Variants of a nanobody against an ArsR family transcriptional regulator

The target was an ArsR family transcriptional regulator from Campylobacterales, possibly a single domain of it.

Target sequence: MDINEKVLLLAILKKESNETLNDIVLKLEDTGLFSLKEGKKLLKKLKAEQFISDSFLTLKGEAIAKNVEQEFKI

Starting nanobody, numbered sequentially along the chain: QVQLVESGGGLVQPGGSLRLSCAASGFTFSLSIMTWVRQAPGKGPEWIADINLAGRTRRDDSTKGRFTISRDNAKNTLYLQMTSLKPEDTALYYCTAREIDLLWLRVSGIYRGPGTQVTVSS

Co-folded model of the target and the binder:
């Protein structure tokens, strides 16, 4: 799993209840991490790999995002 | 304190090669988008290439196929491999960094090094 995918999962873990997944992709695009097209492609990939379901992290996705949180000491 | 220190510049003949380094300290290199920029005398700054956190690269068409950007996160170092150098590549080469804050999901800092001179001449 590359770091952009890790950062996207971490951002979803920490998103506020009033934010959509698209809002998270737009925030990360604004930092320059990836283009909007790249961010949407990564989001589709993470959904297909069952890290995300119905706009929420799955148990699998949450476990990875928490490991990422520890990796970056957040 | 934040530092970016470029090295590896110098005088080289046309057709030659150089490898530039940009050593970083005082910020989280692995969470930074890194860029090489050059500026020739009497010209504005020219973006050459960048590399994101995942190691995906973009580069300008003018140096396409001759210049390769890379990074080593374990050494906090950015590289520019230059080949087939031409007199028109003569410039001050410097790196920049856009550090990302994962807590607030924003750019937390933008940093620039003083540069290293590359001179391509017979």
């Amino acid at each position: 799993m590359d770091i952009n995918e890790k950062v996207l999962l971490l951002a979803i873990l920490k998103k506020e209840s009033n934010e959509t997944l698209n809002d998270i992709v737009l925030k990360l695009e604004d930092t320059g991490l990836f283009s909007l097209k790249e961010g949407k492609k990564l989001l589709k990939k993470l959904k297909a790999e069952q890290f995300i379901s119905d706009s929420f992290l799955t148990l699998k996705g949450e476990a990875i995002a928490k490991n990422v949180e520890q990796e970056f000491k957040i | 304190q934040v530092q970016l220190v470029e090295s590896g510049g110098g005088l080289v003949q046309p057709g030659g090669s150089l490898r530039l380094s940009c050593a970083a300290s005082g910020f989280t290199f692995s969470l930074s988008i890194m860029t090489w920029v050059r500026q020739a005398p009497g010209k504005g700054p020219e973006w050459i290439a960048d590399i994101n956190l995942a190691g995906r690269t973009r580069r300008d068409d003018s140096t396409k196929g001759r210049f390769t950007i890379s990074r080593d996160n374990a050494k906090n170092t950015l590289y520019l491999q230059m080949t087939s150098l031409k007199p028109e590549d003569t410039a001050l080469y410097y790196c920049t960094a856009r550090e990302i804050d994962l807590l607030w999901l924003r750019v937390s800092g933008i940093y620039r090094g003083p540069g290293t001179q590359v001179t391509v001449s017979s």

All structures and outcomes described here came from computation, and none was measured.

The first design carried L31Y in CDR1, which was predicted to be neutral for binding. Binder L31 had rested against target F72, whereas the tyrosine met target I3. Binder N52 gained a hydrogen bond to target E38, while binder L102 exchanged target V7, L10 and I74 for I3. Gains and losses may have balanced, and the starting sequence was kept.

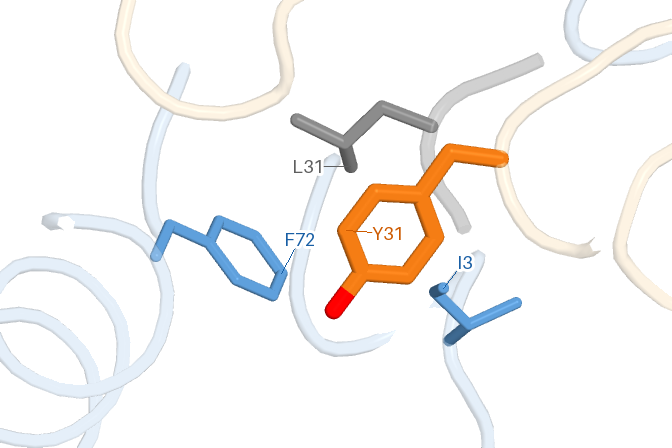
L31Y with target I3 and F72, showing the old side chain in gray, the new one in orange and target residues in blue. In every panel, a dashed line is a polar contact in that particular model; the discussion ignores those that don't recur across predictions.

L53I in CDR2 seemed to leave predicted affinity intact. The isoleucine preserved the leucine's contact with target L33 and also reached I3, suggesting that either aliphatic shape suited this hydrophobic patch. The mutation was not carried forward.

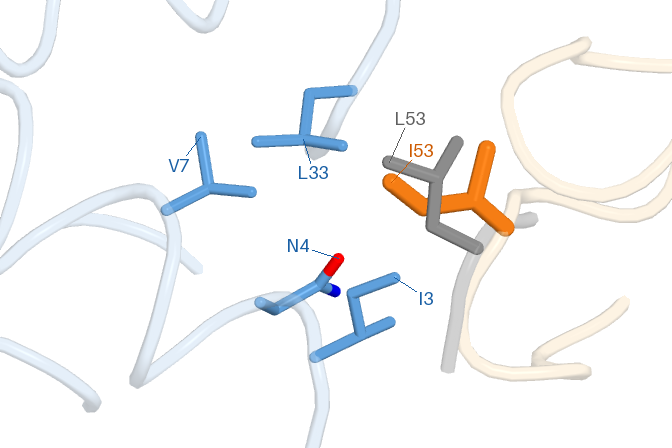
L53I with target I3, N4, V7 and L33.

The binder bearing L53H was predicted to engage the target less tightly than the starting design. Leucine had lain against target L33, but the histidine variant could not be placed reliably. A polar ring was probably a poor partner for that nonpolar side chain.

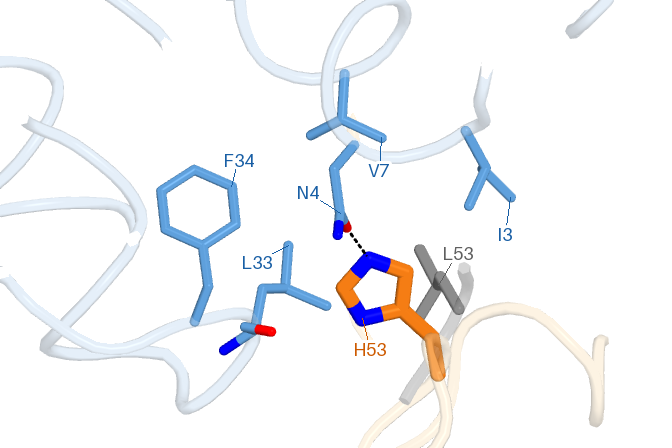
L53H with target I3, N4, V7, L33 and F34.

The combination of N52T in CDR2 and L102Q in CDR3 was detrimental to modelled binding. Binder N52 had only grazed target N4 and L33, whereas binder L102 had nestled among target V7, L10, F72 and I74. No dependable pose emerged. An amide in that hydrophobic cluster was a plausible cause, although the pair did not separate the two effects.

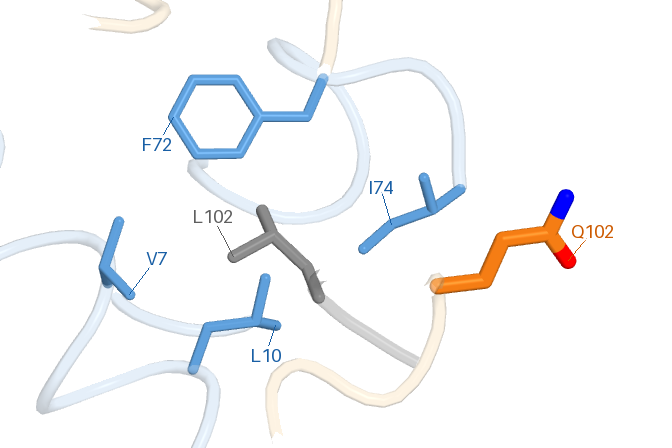
L102Q with target V7, L10, F72 and I74.

L102T alone appeared to diminish predicted affinity, and the binder's placement was uncertain. Threonine is shorter and more polar than leucine, so it probably could not fill the space between target V7, L10, F72 and I74.

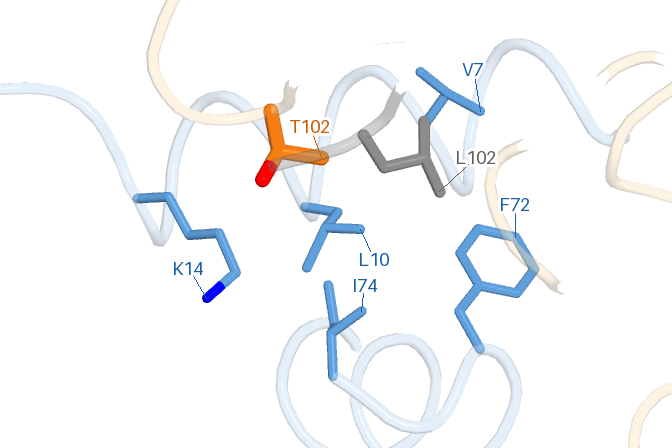
L102T with target V7, L10, K14, F72 and I74.

With L53N and the CDR3 mutation L105R, the binder was expected to hold the target less tightly than the starting design. Binder L53 had contacted target L33, and binder L105 had contacted target A11, K27 and L28. The new contacts could not be assigned, but either an amide or a charge could have been costly to bury against these largely nonpolar surfaces.

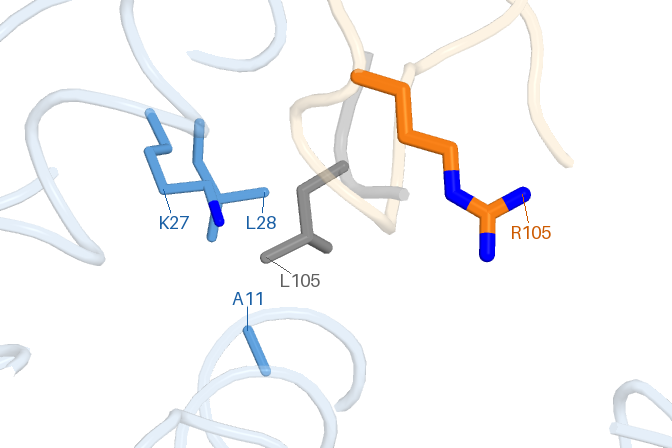
L105R, with the variant laid onto the earlier design's pose, beside target A11, K27 and L28.

I33L in CDR1 was neutral for predicted binding. The isoleucine had sat against target G32, which the leucine only brushed. The salt bridge from binder R56 to target E38 disappeared, as did the contact of binder L105 with target K27, suggesting that neither was essential. The mutation was not retained.

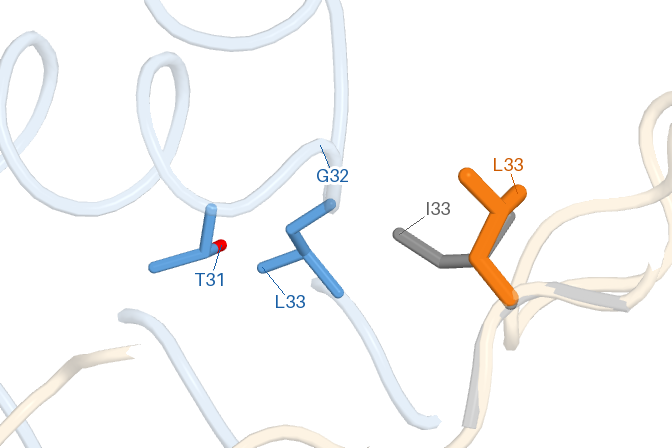
Binder I33L with target T31, G32 and L33.

L53H together with I100W in CDR3 seemed to lower computed affinity. Both original residues had touched target L33, and binder I100 had also met target T31. The variant had no reliable pose. Because L53H was already unfavorable alone, the effect of the tryptophan remained unknown.

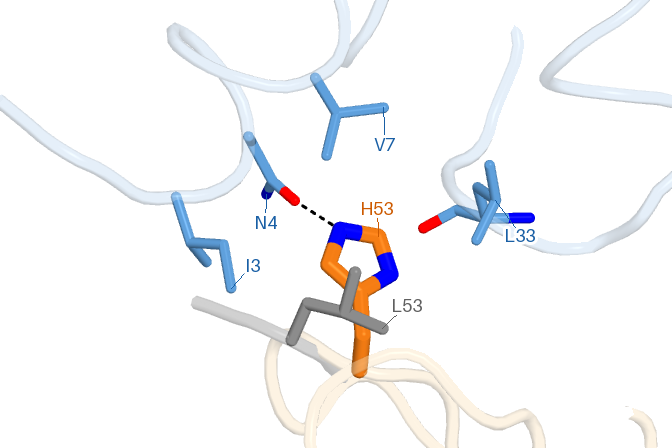
L53H with target I3, N4, V7 and L33.

The design bearing A54I in CDR2 and L105I was predicted to bind less tightly than the starting sequence, which remained the best design so far. Binder A54 had skimmed target D2, I3 and N4, and binder L105 had rested on target A11, K27 and L28. Crowding at position 54 or a poorer fit of the β-branched side chain at 105 was possible, but the modelled complex was too uncertain to tell.

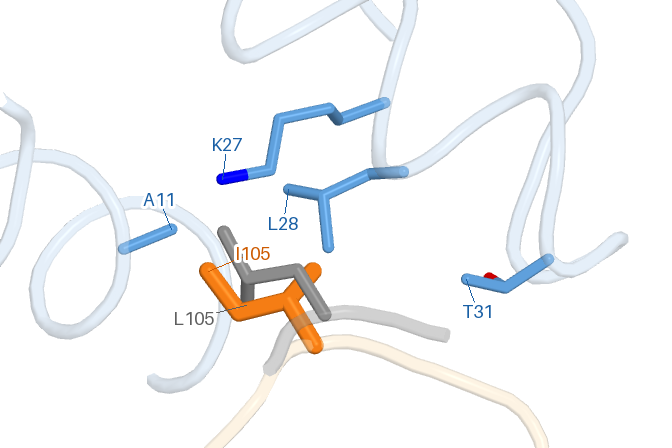
L105I with target A11, K27, L28 and T31.

L31W combined with R56T in CDR2 was predicted to be beneficial for binding. The larger tryptophan kept the contact with target F72 and extended to I74, while the threonine replaced the salt bridge to target E38 with a hydrogen bond. Hydrogen bonds also formed from binder N52 to target E38 and from the backbone of binder L103 to target K14, although binder I100 and L102 lost some contacts. Neither mutation could be credited alone, and both were carried forward.

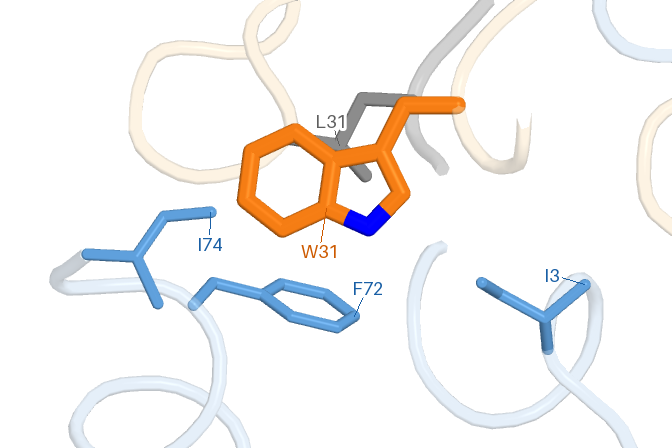
L31W with target I3, F72 and I74.

L105F seemed to enhance predicted affinity greatly. In the best design so far, the leucine had contacted target A11 and L28, and the phenylalanine kept these while reaching V7, L10 and K14. Nearby, binder I100 regained target T31, binder L103 met target F72, and binder W104 settled against target K14. The aromatic ring probably filled a space between the target's helices more completely, helping to seat the rest of CDR3. The mutation was retained.

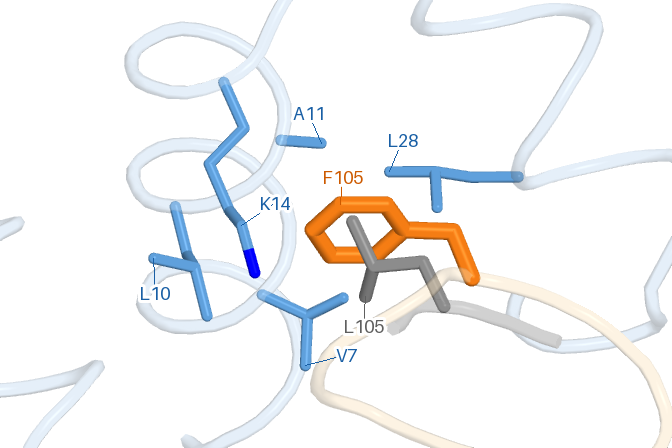
L105F with target V7, L10, A11, K14 and L28.

The binder bearing L53Y was predicted to engage the target far less tightly than the best design so far. Leucine had fitted against target I3 and L33, whereas the tyrosine variant yielded no trustworthy pose. As with histidine, a ring bearing a polar group seemed ill suited to this patch.

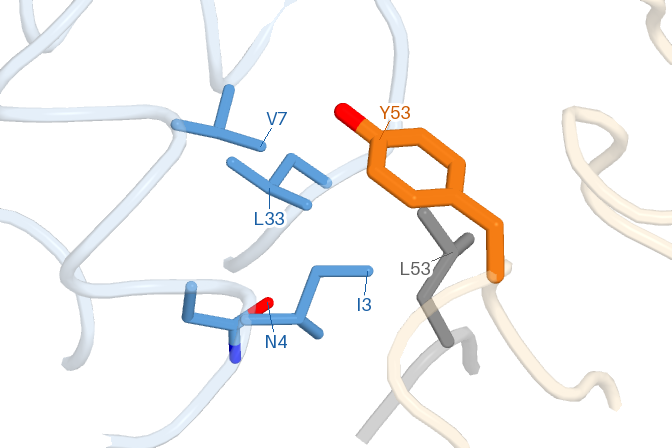
L53Y with target I3, N4, V7 and L33.

L102Y was strongly detrimental to computed binding. The leucine had contacted target I3, V7 and F72, and the variant could not be positioned with confidence. Taken with the threonine result, this suggested that the site required both nonpolar character and a size close to that of leucine.

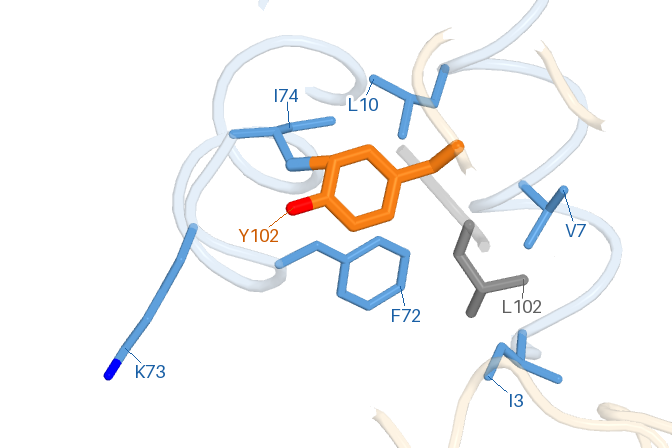
L102Y with target I3, V7, L10, F72, K73 and I74.

L53P with R106F in CDR3 appeared to diminish predicted affinity sharply. Proline still contacted target I3 and L33, and binder position 106 only grazed target T31 before and after, so the local contacts did not explain the drop. Elsewhere, binder L102 lost target I3, and binder L103 lost both target F72 and its hydrogen bond to target K14. Either mutation might have altered how the loops sat.

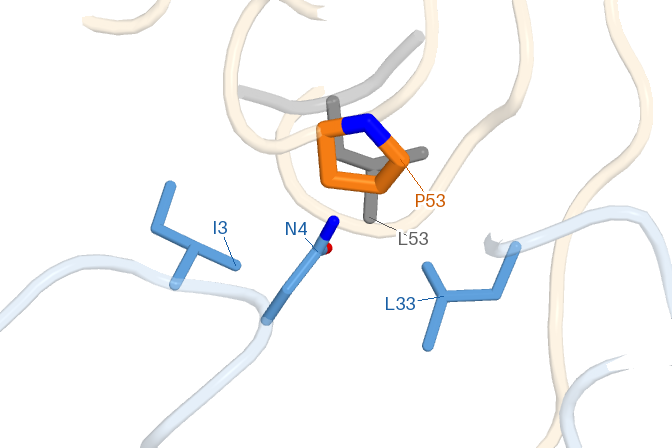
L53P with target I3, N4 and L33.

With R98S in CDR3, the binder was expected to hold the target far less tightly than the best design so far. Arginine had donated a hydrogen bond to the backbone of target T31, a residue that serine scarcely reached. Binder L102 and L103 again lost their contacts with target I3, K14 and F72. The long arginine side chain therefore probably helped anchor CDR3.

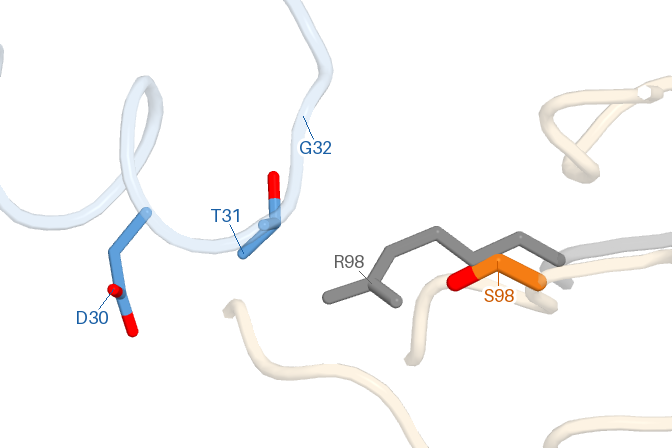
R98S with target D30, T31 and G32.

W31D paired with F105L was predicted to be highly detrimental to binding. Tryptophan had leaned on target F72, whereas aspartate found no lasting partner. Leucine kept most of the phenylalanine's contacts but lost target K14, and binder I100 and L102 also shed contacts. Reversing L105F likely explained part of the decline, and a charge near target F72 may have added to it.

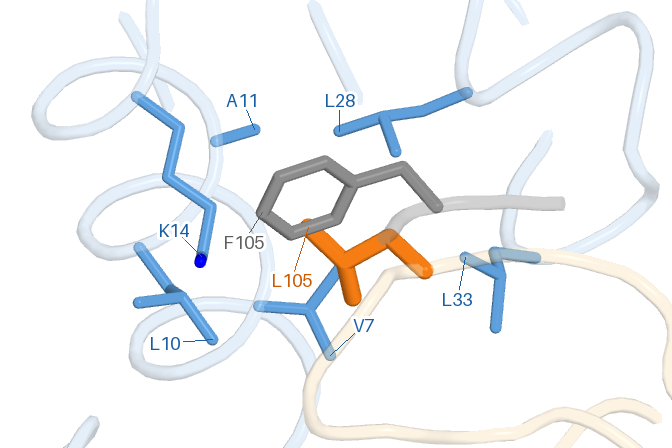
F105L with target V7, L10, A11, K14, L28 and L33.

N52T alone seemed to enhance modelled affinity. Asparagine had lightly touched target N4 and L33, and threonine was similarly peripheral, beside target G32 and L33. Binder R98, however, gained a hydrogen bond to the backbone of target D30, so the benefit may have been indirect. This also pointed to L102Q as the liability in the earlier pair, although the surrounding sequence had differed. N52T was carried forward.

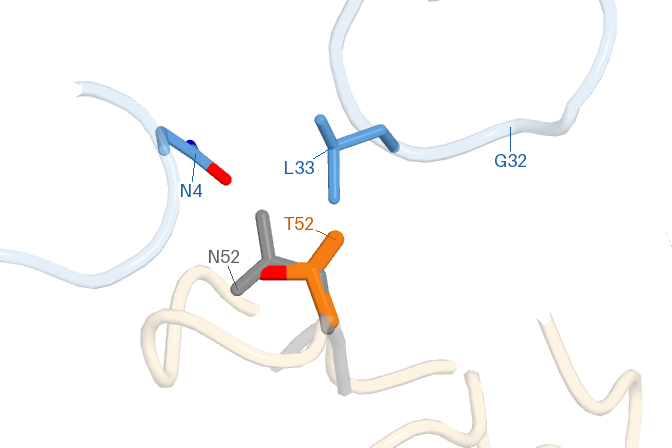
N52T with target N4, G32 and L33.

The binder bearing I100L and F105L was predicted to engage the target less tightly than the best design so far. Leucine at position 100 preserved the contacts with target T31 and L33. Leucine at 105 kept target A11 and L28 but gave up V7, L10 and K14, and binder W104 also parted from target K14. Removal of the aromatic ring was the likelier cause, though I100L was not tested alone.

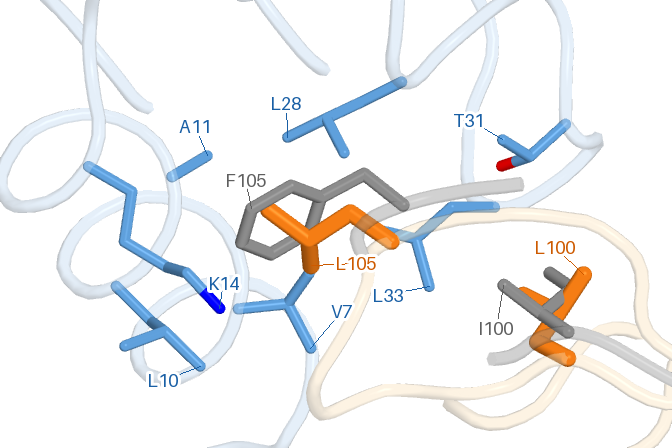
F105L and I100L with target V7, L10, A11, K14, L28, T31 and L33.

The best design overall carried L31W, N52T, R56T and L105F. It had a confidently modelled interface and was predicted to bind far better than the starting nanobody.

Its sequence was: QVQLVESGGGLVQPGGSLRLSCAASGFTFSWSIMTWVRQAPGKGPEWIADITLAGTTRRDDSTKGRFTISRDNAKNTLYLQMTSLKPEDTALYYCTAREIDLLWFRVSGIYRGPGTQVTVSS

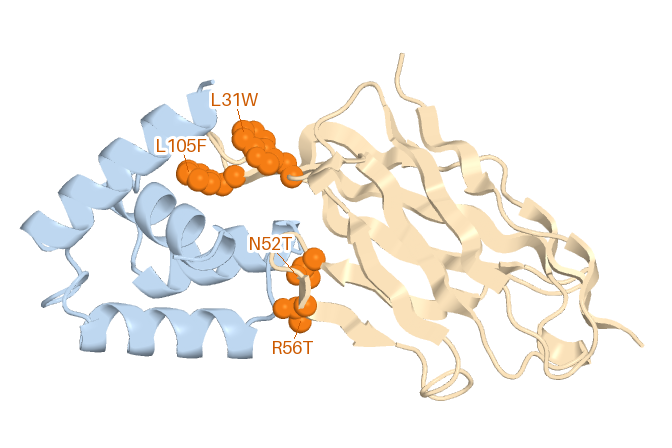
The whole final complex, with the target in pale blue, the binder in pale orange and side chains that differ from the start as orange spheres.

For this target, the predictions favored a largely hydrophobic interface carried by CDR3. Its core was phenylalanine at binder position 105 against target V7, L10, A11, K14 and L28, leucine at 102 against target I3, V7 and F72, and arginine at 98 reaching the backbone of target D30 and T31. Binder I100, L103, W104 and V107 supplied the surrounding contacts. In CDR2, the predictions favored leucine or isoleucine at 53, beside target I3 and L33, and threonine at 52. Tryptophan at binder position 31, against target F72, and threonine at 56 were supported only as a pair. The predictions argued against histidine or tyrosine at 53, threonine or tyrosine at 102, serine at 98 and a return to leucine at 105. Paired mutations gave weaker evidence against proline at 53 and against amides or charges at the hydrophobic contacts.